# Editing a nanobody against a Cetobacterium nucleotidyltransferase domain

The starting design was a nanobody (VHH) docked against a nucleotidyltransferase domain-containing protein from Cetobacterium. All structures and binding effects described here were predicted by computation, not measured.

Target sequence: MLTREELLKSLKDNKEKLEMLGAFKIGIFGSYAKGTATEDSDIDILLELNPEGDIYGNYCNVKYFLEELYNKKVDLLTTSHFRRNYKTELAKKHNEIIQKKIMASVIYI

Starting nanobody: QVQLVESGGGLVQAEGSLRLSCLVSGDILDFIRAGWYRQAPGKQREFVARILSIGFLDYADSVRGRFTISKDNSKKTLYLQMGSLQPEDTAVYYCRLKLFDSYWGQGTQVTVSS

In silico complex, binder last:
Amino acid sequence: MLTREELLKSLKDNKEKLEMLGAFKIGIFGSYAKGTATEDSDIDILLELNPEGDIYGNYCNVKYFLEELYNKKVDLLTTSHFRRNYKTELAKKHNEIIQKKIMASVIYI
Amino acid sequence: QVQLVESGGGLVQAEGSLRLSCLVSGDILDFIRAGWYRQAPGKQREFVARILSIGFLDYADSVRGRFTISKDNSKKTLYLQMGSLQPEDTAVYYCRLKLFDSYWGQGTQVTVSS
Repeated sequence: MLTREELLKSLKDNKEKLEMLGAFKIGIFGSYAKGTATEDSDIDILLELNPEGDIYGNYCNVKYFLEELYNKKVDLLTTSHFRRNYKTELAKKHNEIIQKKIMASVIYI
Repeated sequence: QVQLVESGGGLVQAEGSLRLSCLVSGDILDFIRAGWYRQAPGKQREFVARILSIGFLDYADSVRGRFTISKDNSKKTLYLQMGSLQPEDTAVYYCRLKLFDSYWGQGTQVTVSS
């Protein structure tokens, strides 16, 4: 099973490739960042994409690259998600709570 | 507190259709990372379909073109429309919602007879 330390090293080793695919900033969160991942755990990645590029295509390319590299599903969350316009104050507050929890746990490469 | 309750499973003939529902209880209004998984007897749980963070839909190759994932935020419900069902689709189907932590339903049995 892939460990937190192995995942971080692999991401760092591939940093230039990820930047070529459009990643400005990349980190892990969730169970891998907390050291509680199991064989069934997805790899949770926080991603900041280059806003000047093809954001949709770059998202897909980064996702496919990482999923092929690790032979696991990757849950790729973009930072632009936290800036979405939510229709209600309740949805907005929910998003802020989730964002705070993710940002408190994230480990950037 | 978040609870997920699946429904809509049952026994269906091959080539038939079923629609699974996953009702989300609690104050959750946006299914930004939600999906369906399944587990056949004696096998590991496998990915079926998910809604990605950018709103794109992702499917396992084995179900692409036959299954459709969707959601209705006003009803707090995630759906899986299953068409052209085959005996190989027989499994317990689970919905999953990823907020910060993952939340799983109890599962609903789908049995496809030949």

Numbering runs sequentially along each chain and follows no antibody scheme.

The nanobody sat with all three binding loops (CDRs) on the target. Its Arg33, Arg96 and Lys98 formed salt bridges within an acidic patch made of target Asp42, Asp44 and Asp75. CDR1 rested against target His81, Leu90, Ala91 and His94, while CDR2 lay along the helix carrying target Tyr56, Tyr59, Lys63 and Glu67. CDR3 reached target Ile98, Lys101 and Ile102.

Each variant was made from, and compared with, the best design so far, called the parent sequence.

## 1. Leu29Phe and Ile54Pro

The variant with Leu29Phe in CDR1 and Ile54Pro in CDR2 showed a loss in predicted affinity. Leu29 had packed against target Ala91, and Ile54 against target Tyr56 and Tyr59, but the variant could not be placed reliably. Proline may have constrained the loop, although neither edit could be blamed individually.

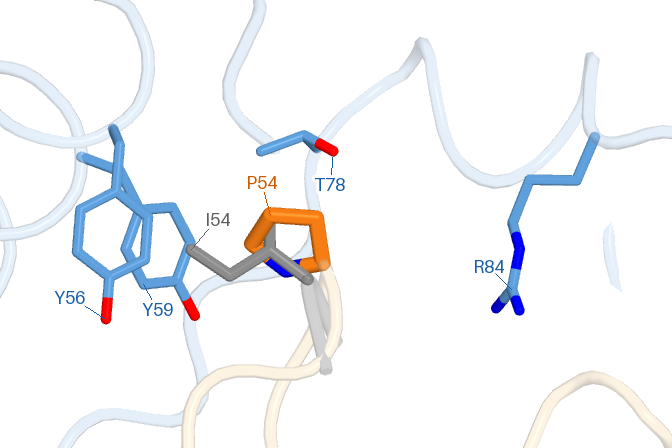
Ile54Pro near target Tyr56 and Tyr59, with the old side chain in gray, the new one in orange and target residues in blue. The close-ups each come from a single predicted structure, whose polar contacts are dashed; a bond that most other predictions lack is treated as absent in the text.

## 2. Arg33Lys and Phe100Thr

With Arg33Lys in CDR1 and Phe100Thr in CDR3, modelled binding fell sharply. Arg33 had bridged target Asp44 and Asp75, and Phe100 had lain against target Lys101 and Ile102. No dependable pose emerged. Lysine keeps the charge but lacks arginine's broad hydrogen-bonding group, and threonine offers much less surface than phenylalanine, so either could have contributed.

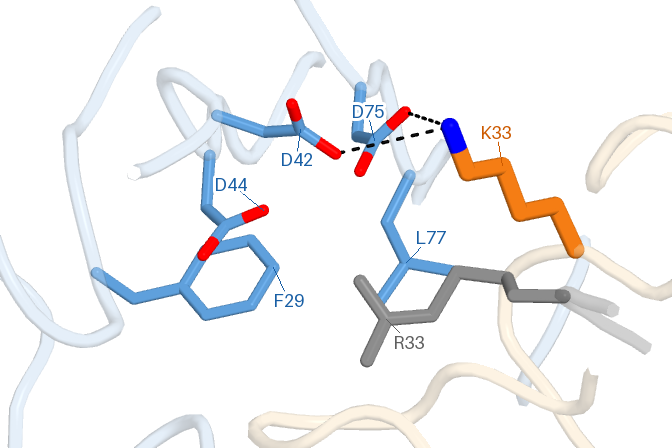
Arg33Lys with target Phe29, Asp44 and Asp75.

## 3. Ile54Leu

The predicted effect of Ile54Leu in CDR2 was stronger binding. Leucine kept the contacts with target Tyr56 and Tyr59 and added Thr78, while the binder's Ser53 shifted from target Leu77 to Thr78. Leucine branches one carbon farther from the backbone than isoleucine, which probably suited this surface. The edit entered the parent sequence.

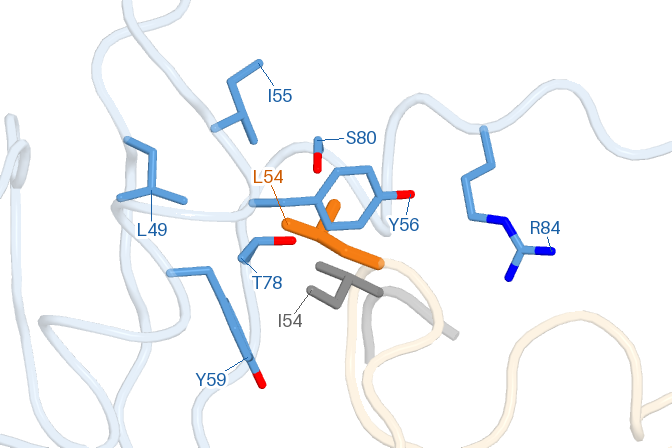
Ile54Leu with target Tyr56, Tyr59 and Thr78.

## 4. Asp58Tyr

The Asp58Tyr variant, in CDR2, was dropped because it was predicted to bind far worse. Asp58 had formed salt bridges with target Lys63 and Lys73, despite lying near the like-charged Glu67. With tyrosine, the pose became uncertain. Pairing with the lysines apparently mattered more than relieving that repulsion, though the ring's bulk may also have hurt.

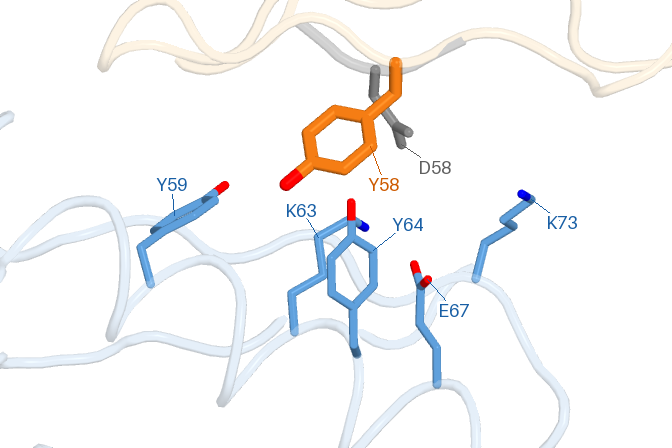
Asp58Tyr with target Lys63, Glu67 and Lys73.

## 5. Ser53Phe

Ser53Phe in CDR2 brought a large loss in computed affinity. Serine had nestled against target Tyr59 and Thr78 and hydrogen-bonded to the Thr78 backbone. The variant had no trustworthy pose, plausibly because phenylalanine was too big for the space and had no hydroxyl to offer.

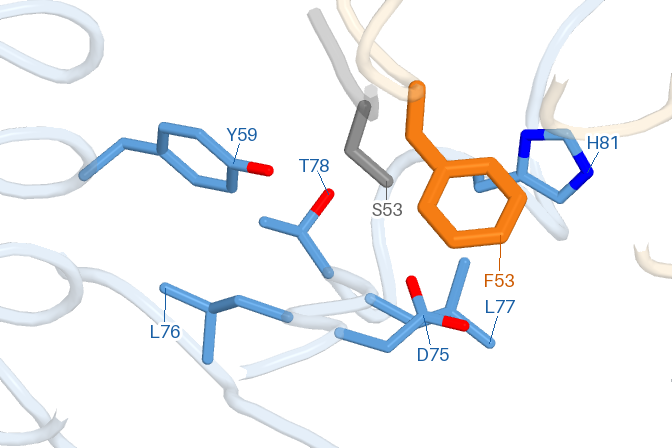
Ser53Phe with target Tyr59, Leu77 and Thr78.

## 6. Leu99Phe

After Leu99Phe in CDR3, modelled binding moved downward from the parent sequence. Both side chains packed against target Ile98, so the larger ring found no new partner. Shape may have mattered, but the contacts did not explain the loss.

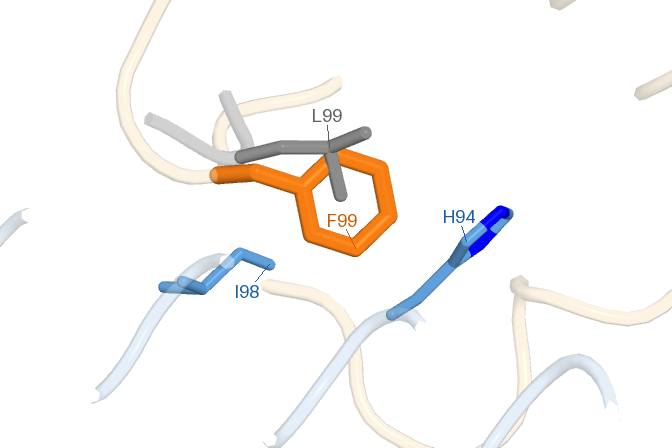
Leu99Phe with target His94 and Ile98.

## 7. Leu29Tyr

Leu29Tyr in CDR1 was expected to strengthen binding. In the parent sequence, Leu29 no longer held a steady contact, whereas tyrosine reached target Ala91. The binder's Phe100 also gained a contact with target Lys34. The longer side chain probably spanned a gap that leucine could not reliably cross, and it was carried forward.

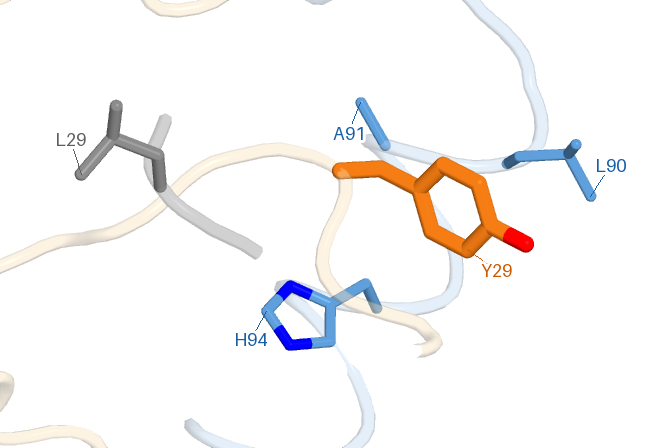
Leu29Tyr near target Leu90, Ala91 and His94, with the old binder laid onto the new pose.

## 8. Ile32Gln

The Ile32Gln variant, in CDR1, gave no clear predicted gain or loss and was not adopted. Isoleucine had touched target His81 and Ile98; glutamine kept His81 and exchanged Ile98 for Arg84. Elsewhere, binder Leu52 met target Asp75, while binder Ser53 lost a hydrogen bond to the target Leu76 backbone. The position seemed to tolerate a polar side chain.

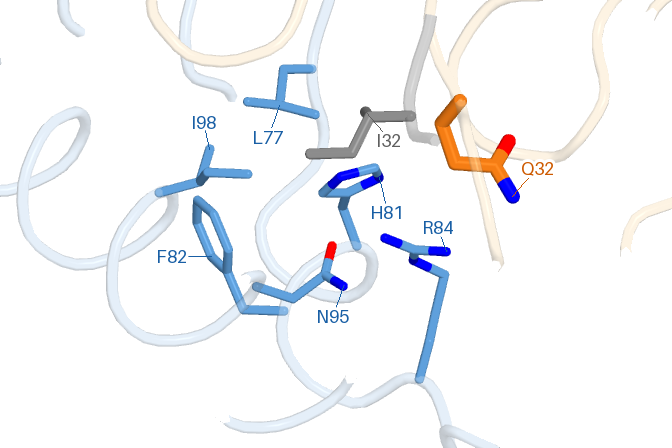
Ile32Gln with target His81, Arg84 and Ile98.

## 9. Phe100Leu

Phe100Leu in CDR3 lowered the predicted affinity. The ring had covered target Lys34, Lys101 and Ile102, whereas leucine reached only Ile98 and Lys101. Binder Ile28 also lost contact with target His94. A broad aromatic face probably suited this patch, where the lysines' hydrocarbon stems supply part of the nonpolar surface.

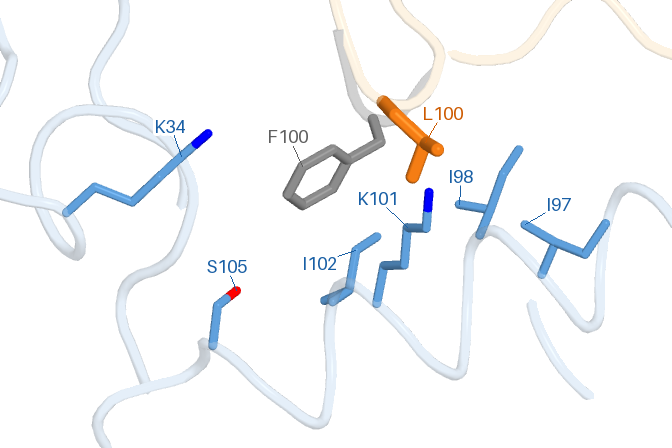
Phe100Leu with target Lys34, Ile98, Lys101 and Ile102.

## 10. Arg50His

Modelled binding dropped steeply after Arg50His in CDR2. Arg50, though close to the like-charged target Lys63, had bridged target Asp42 and Glu67, packed against Lys73 and hydrogen-bonded to the Val74 backbone. The variant's placement was unreliable. Histidine, shorter and mostly neutral, presumably could not sustain that network.

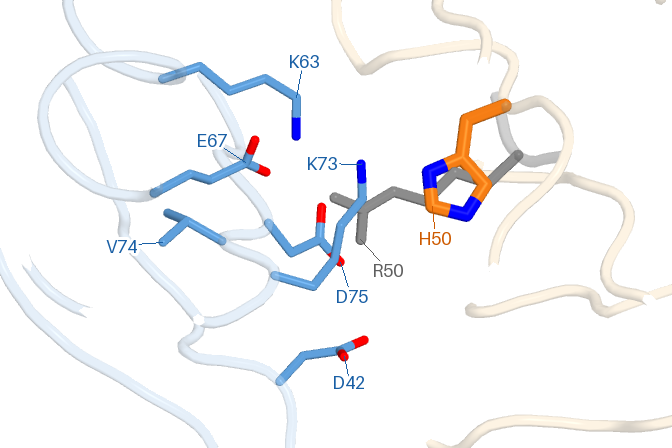
Arg50His with target Asp42, Glu67, Lys73 and Val74.

## 11. Asp30Ala

The predicted effect of Asp30Ala in CDR1 was weaker binding. Asp30 had no consistent target partner in this parent sequence, and alanine only grazed target Tyr86. The contacts left the loss unexplained, though aspartate may have helped shape the loop.

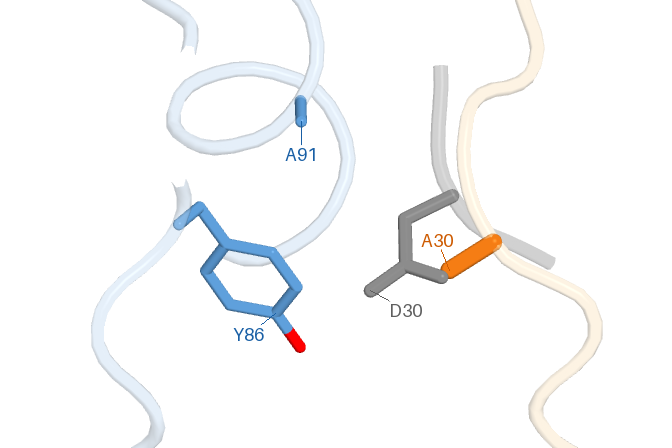
Asp30Ala with target Tyr86 and Ala91.

## 12. Asp27Gly and Ile32Asn

The variant combining Asp27Gly and Ile32Asn, both in CDR1, was predicted to bind far better and became the parent sequence. Position 27 only brushed target His94, before and after. Asn32 gave up isoleucine's contact with target Ile98 but added a hydrogen bond to His81.

The surrounding loop also settled differently. Binder Ile28 traded its packing on target His94 for Ala91, and its backbone hydrogen-bonded to His94 and Asn95. Binder Tyr29 left Ala91 and lay against target His94 and Ile98. Glycine's flexibility and asparagine's hydrogen bond may both have favored this arrangement, but their shares could not be separated.

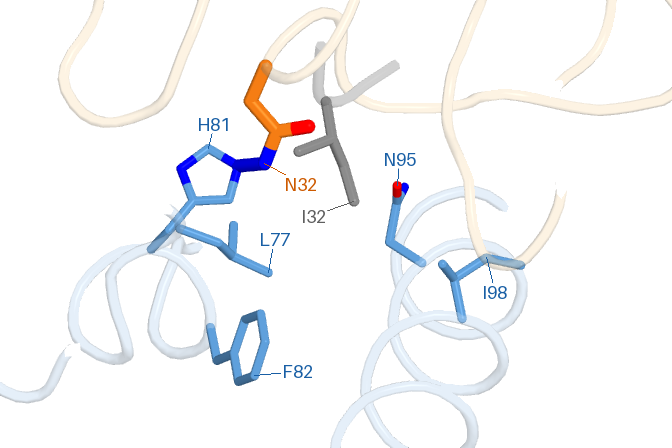
Ile32Asn with target His81, Asn95 and Ile98.

## 13. Asp30Thr and Ser53Thr

Asp30Thr in CDR1 with Ser53Thr in CDR2 caused a large loss in computed affinity. By now, Asp30 had a salt bridge to target Arg84, a hydrogen bond to Tyr86 and a backbone hydrogen bond to Asn95. Thr30 merely skimmed Arg84 and Tyr86, and binder Ile28 lost its backbone bonds. Thr53 added packing on target Leu77 and Thr78, and hydrogen-bonded to Thr78 itself where serine had used its backbone. The loosened CDR1 was a plausible cause, but neither edit was tested alone.

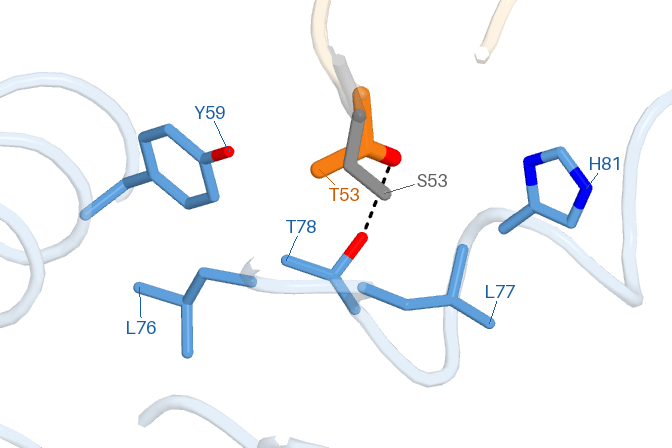
Ser53Thr with target Tyr59, Leu77 and Thr78.

## 14. Leu99Ile

After Leu99Ile in CDR3, modelled binding fell far below that of the parent sequence. Isoleucine still touched target Ile98, but over in CDR1, Ile28 lost its packing on target Ala91 and its backbone bonds to His94 and Asn95. Together with Leu99Phe, this suggested that position 99 needed leucine's particular shape as well as its hydrophobicity.

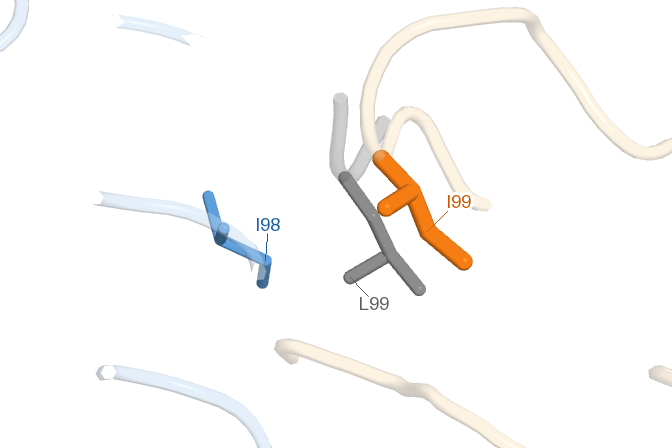
Leu99Ile with target Ile98.

## 15. Ile28Leu and Tyr29Phe

Ile28Leu and Tyr29Phe, together in CDR1, were expected to weaken binding greatly. Ile28 had packed against target Leu90 and Ala91 and made its backbone bonds; Leu28 only packed against target His94. Phe29 kept no stable contact in place of tyrosine's hold on target His94 and Ile98, and binder Asp30 lost its hydrogen bonds to target Tyr86 and Asn95. Two conservative edits had apparently unseated the loop, though either might have been responsible.

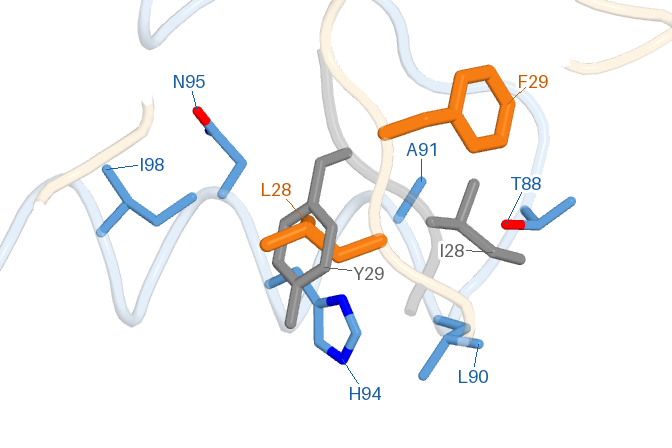
Ile28Leu and Tyr29Phe with target Leu90, Ala91, His94, Asn95 and Ile98.

## 16. Gly27Gln

The Gly27Gln variant, in CDR1, was predicted to bind worse and was set aside. Glutamine reached target Leu90, where glycine had only brushed His94, and binder Tyr29 regained target Ala91. However, binder Ile28 lost Ala91 and its backbone bonds to target His94 and Asn95. Glycine therefore seemed useful for the loop conformation it allowed.

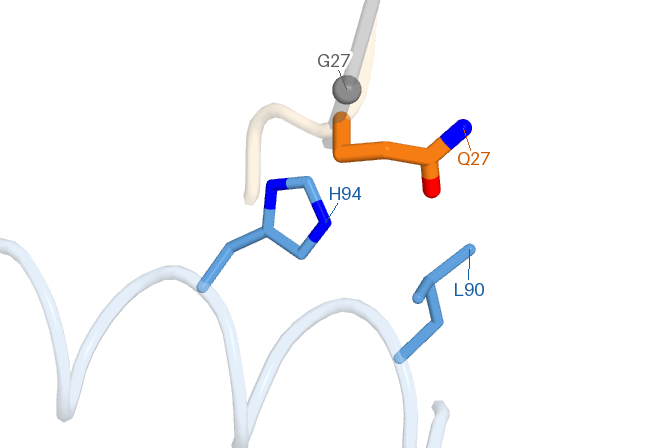
Gly27Gln with target Leu90 and His94.

## 17. Ile28Asp

Ile28Asp in CDR1 left the predicted affinity about the same, so the parent sequence stayed. Aspartate preserved the packing on target Leu90 and Ala91 and the backbone bonds to His94 and Asn95, while binder Asp58 regained a salt bridge with target Lys73. Tolerance of such a different side chain suggested that backbone placement mattered more here than hydrophobicity.

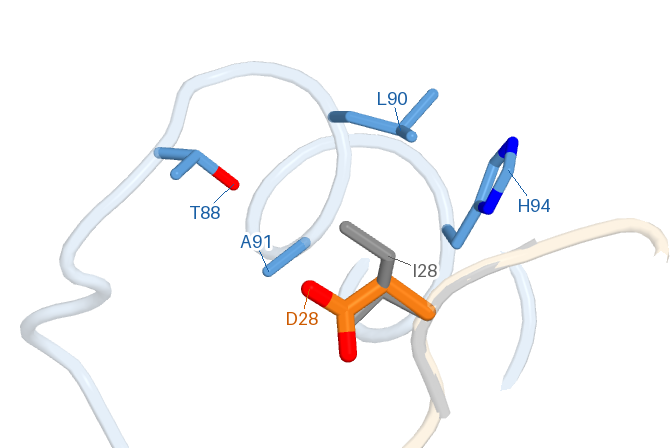
Ile28Asp with target Leu90, Ala91 and His94.

## 18. Arg33Ile and Leu54Ile

With Arg33Ile in CDR1 and Leu54Ile in CDR2, modelled binding moved sharply downward. Ile33 still touched target Asp75 but lost arginine's salt bridges to Asp44 and Asp75 and its packing on target Phe29 and Leu77. Ile54 retained target Tyr56 and Tyr59 but lost Ile55 and Thr78. Binder Ile28's backbone bonds also disappeared. Both edits probably contributed: one removed a charge from the acidic patch, and the other reversed an earlier predicted gain.

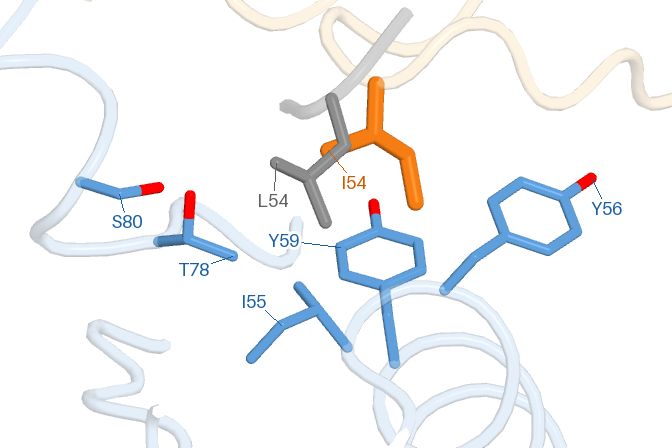
Leu54Ile with target Ile55, Tyr56, Tyr59 and Thr78.

## 19. Arg50Ile

Arg50Ile in CDR2 was predicted to make binding much weaker. Isoleucine had no means of replacing arginine's salt bridges to target Asp42 and Glu67 or its hydrogen bond to the Val74 backbone, and no reliable pose was found. As with histidine, the result pointed to a need for a long, positively charged side chain.

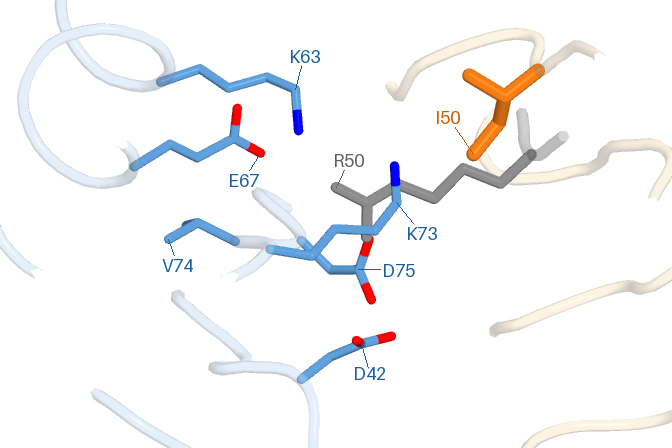
Arg50Ile with target Asp42, Glu67, Lys73 and Val74.

## The resulting design

The best design overall was variant 12, carrying Asp27Gly, Leu29Tyr, Ile32Asn and Ile54Leu. It had a confidently modelled interface and was predicted to bind far better than the starting nanobody.

Final nanobody: QVQLVESGGGLVQAEGSLRLSCLVSGGIYDFNRAGWYRQAPGKQREFVARILSLGFLDYADSVRGRFTISKDNSKKTLYLQMGSLQPEDTAVYYCRLKLFDSYWGQGTQVTVSS

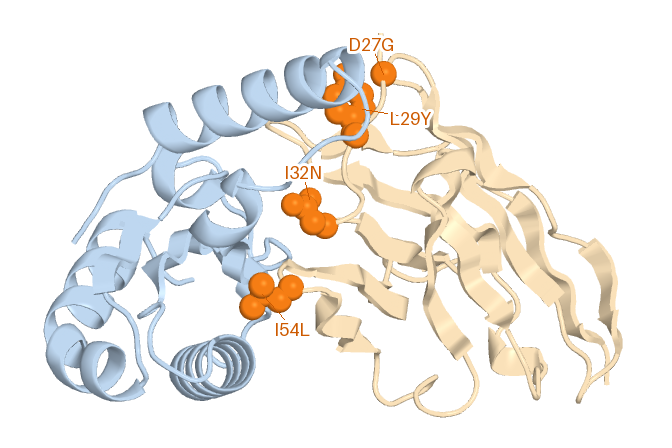
The whole final complex, with the target in pale blue, the binder in pale orange and the side chains that differ from the start as orange spheres.

## What this target wants from a binder

The predictions favored long, positive side chains facing the target's acidic residues: Arg50 against Asp42 and Glu67, and Arg33 against Asp44 and Asp75, although Arg33 was only changed in paired edits. Binder Arg96 and Lys98 joined this network but were never varied. Negative charge was favored at binder position 58, beside target Lys63, and at position 30, beside target Arg84.

At the nonpolar contacts, the predictions favored specific shapes: Leu54 against target Tyr56 and Tyr59, Leu99 against target Ile98, and aromatic Phe100 against target Lys101 and Ile102. Small, polar Ser53 suited the space beside the target Thr78 backbone.

In CDR1, they favored Gly27, Tyr29 and Asn32, in a loop whose backbone hydrogen-bonded to target His94 and Asn95. Position 28 accepted either isoleucine or aspartate with those bonds intact.

The predictions argued against removing paired charges, putting a bulky ring at position 53, disturbing the CDR1 backbone, or assuming that leucine and isoleucine are interchangeable.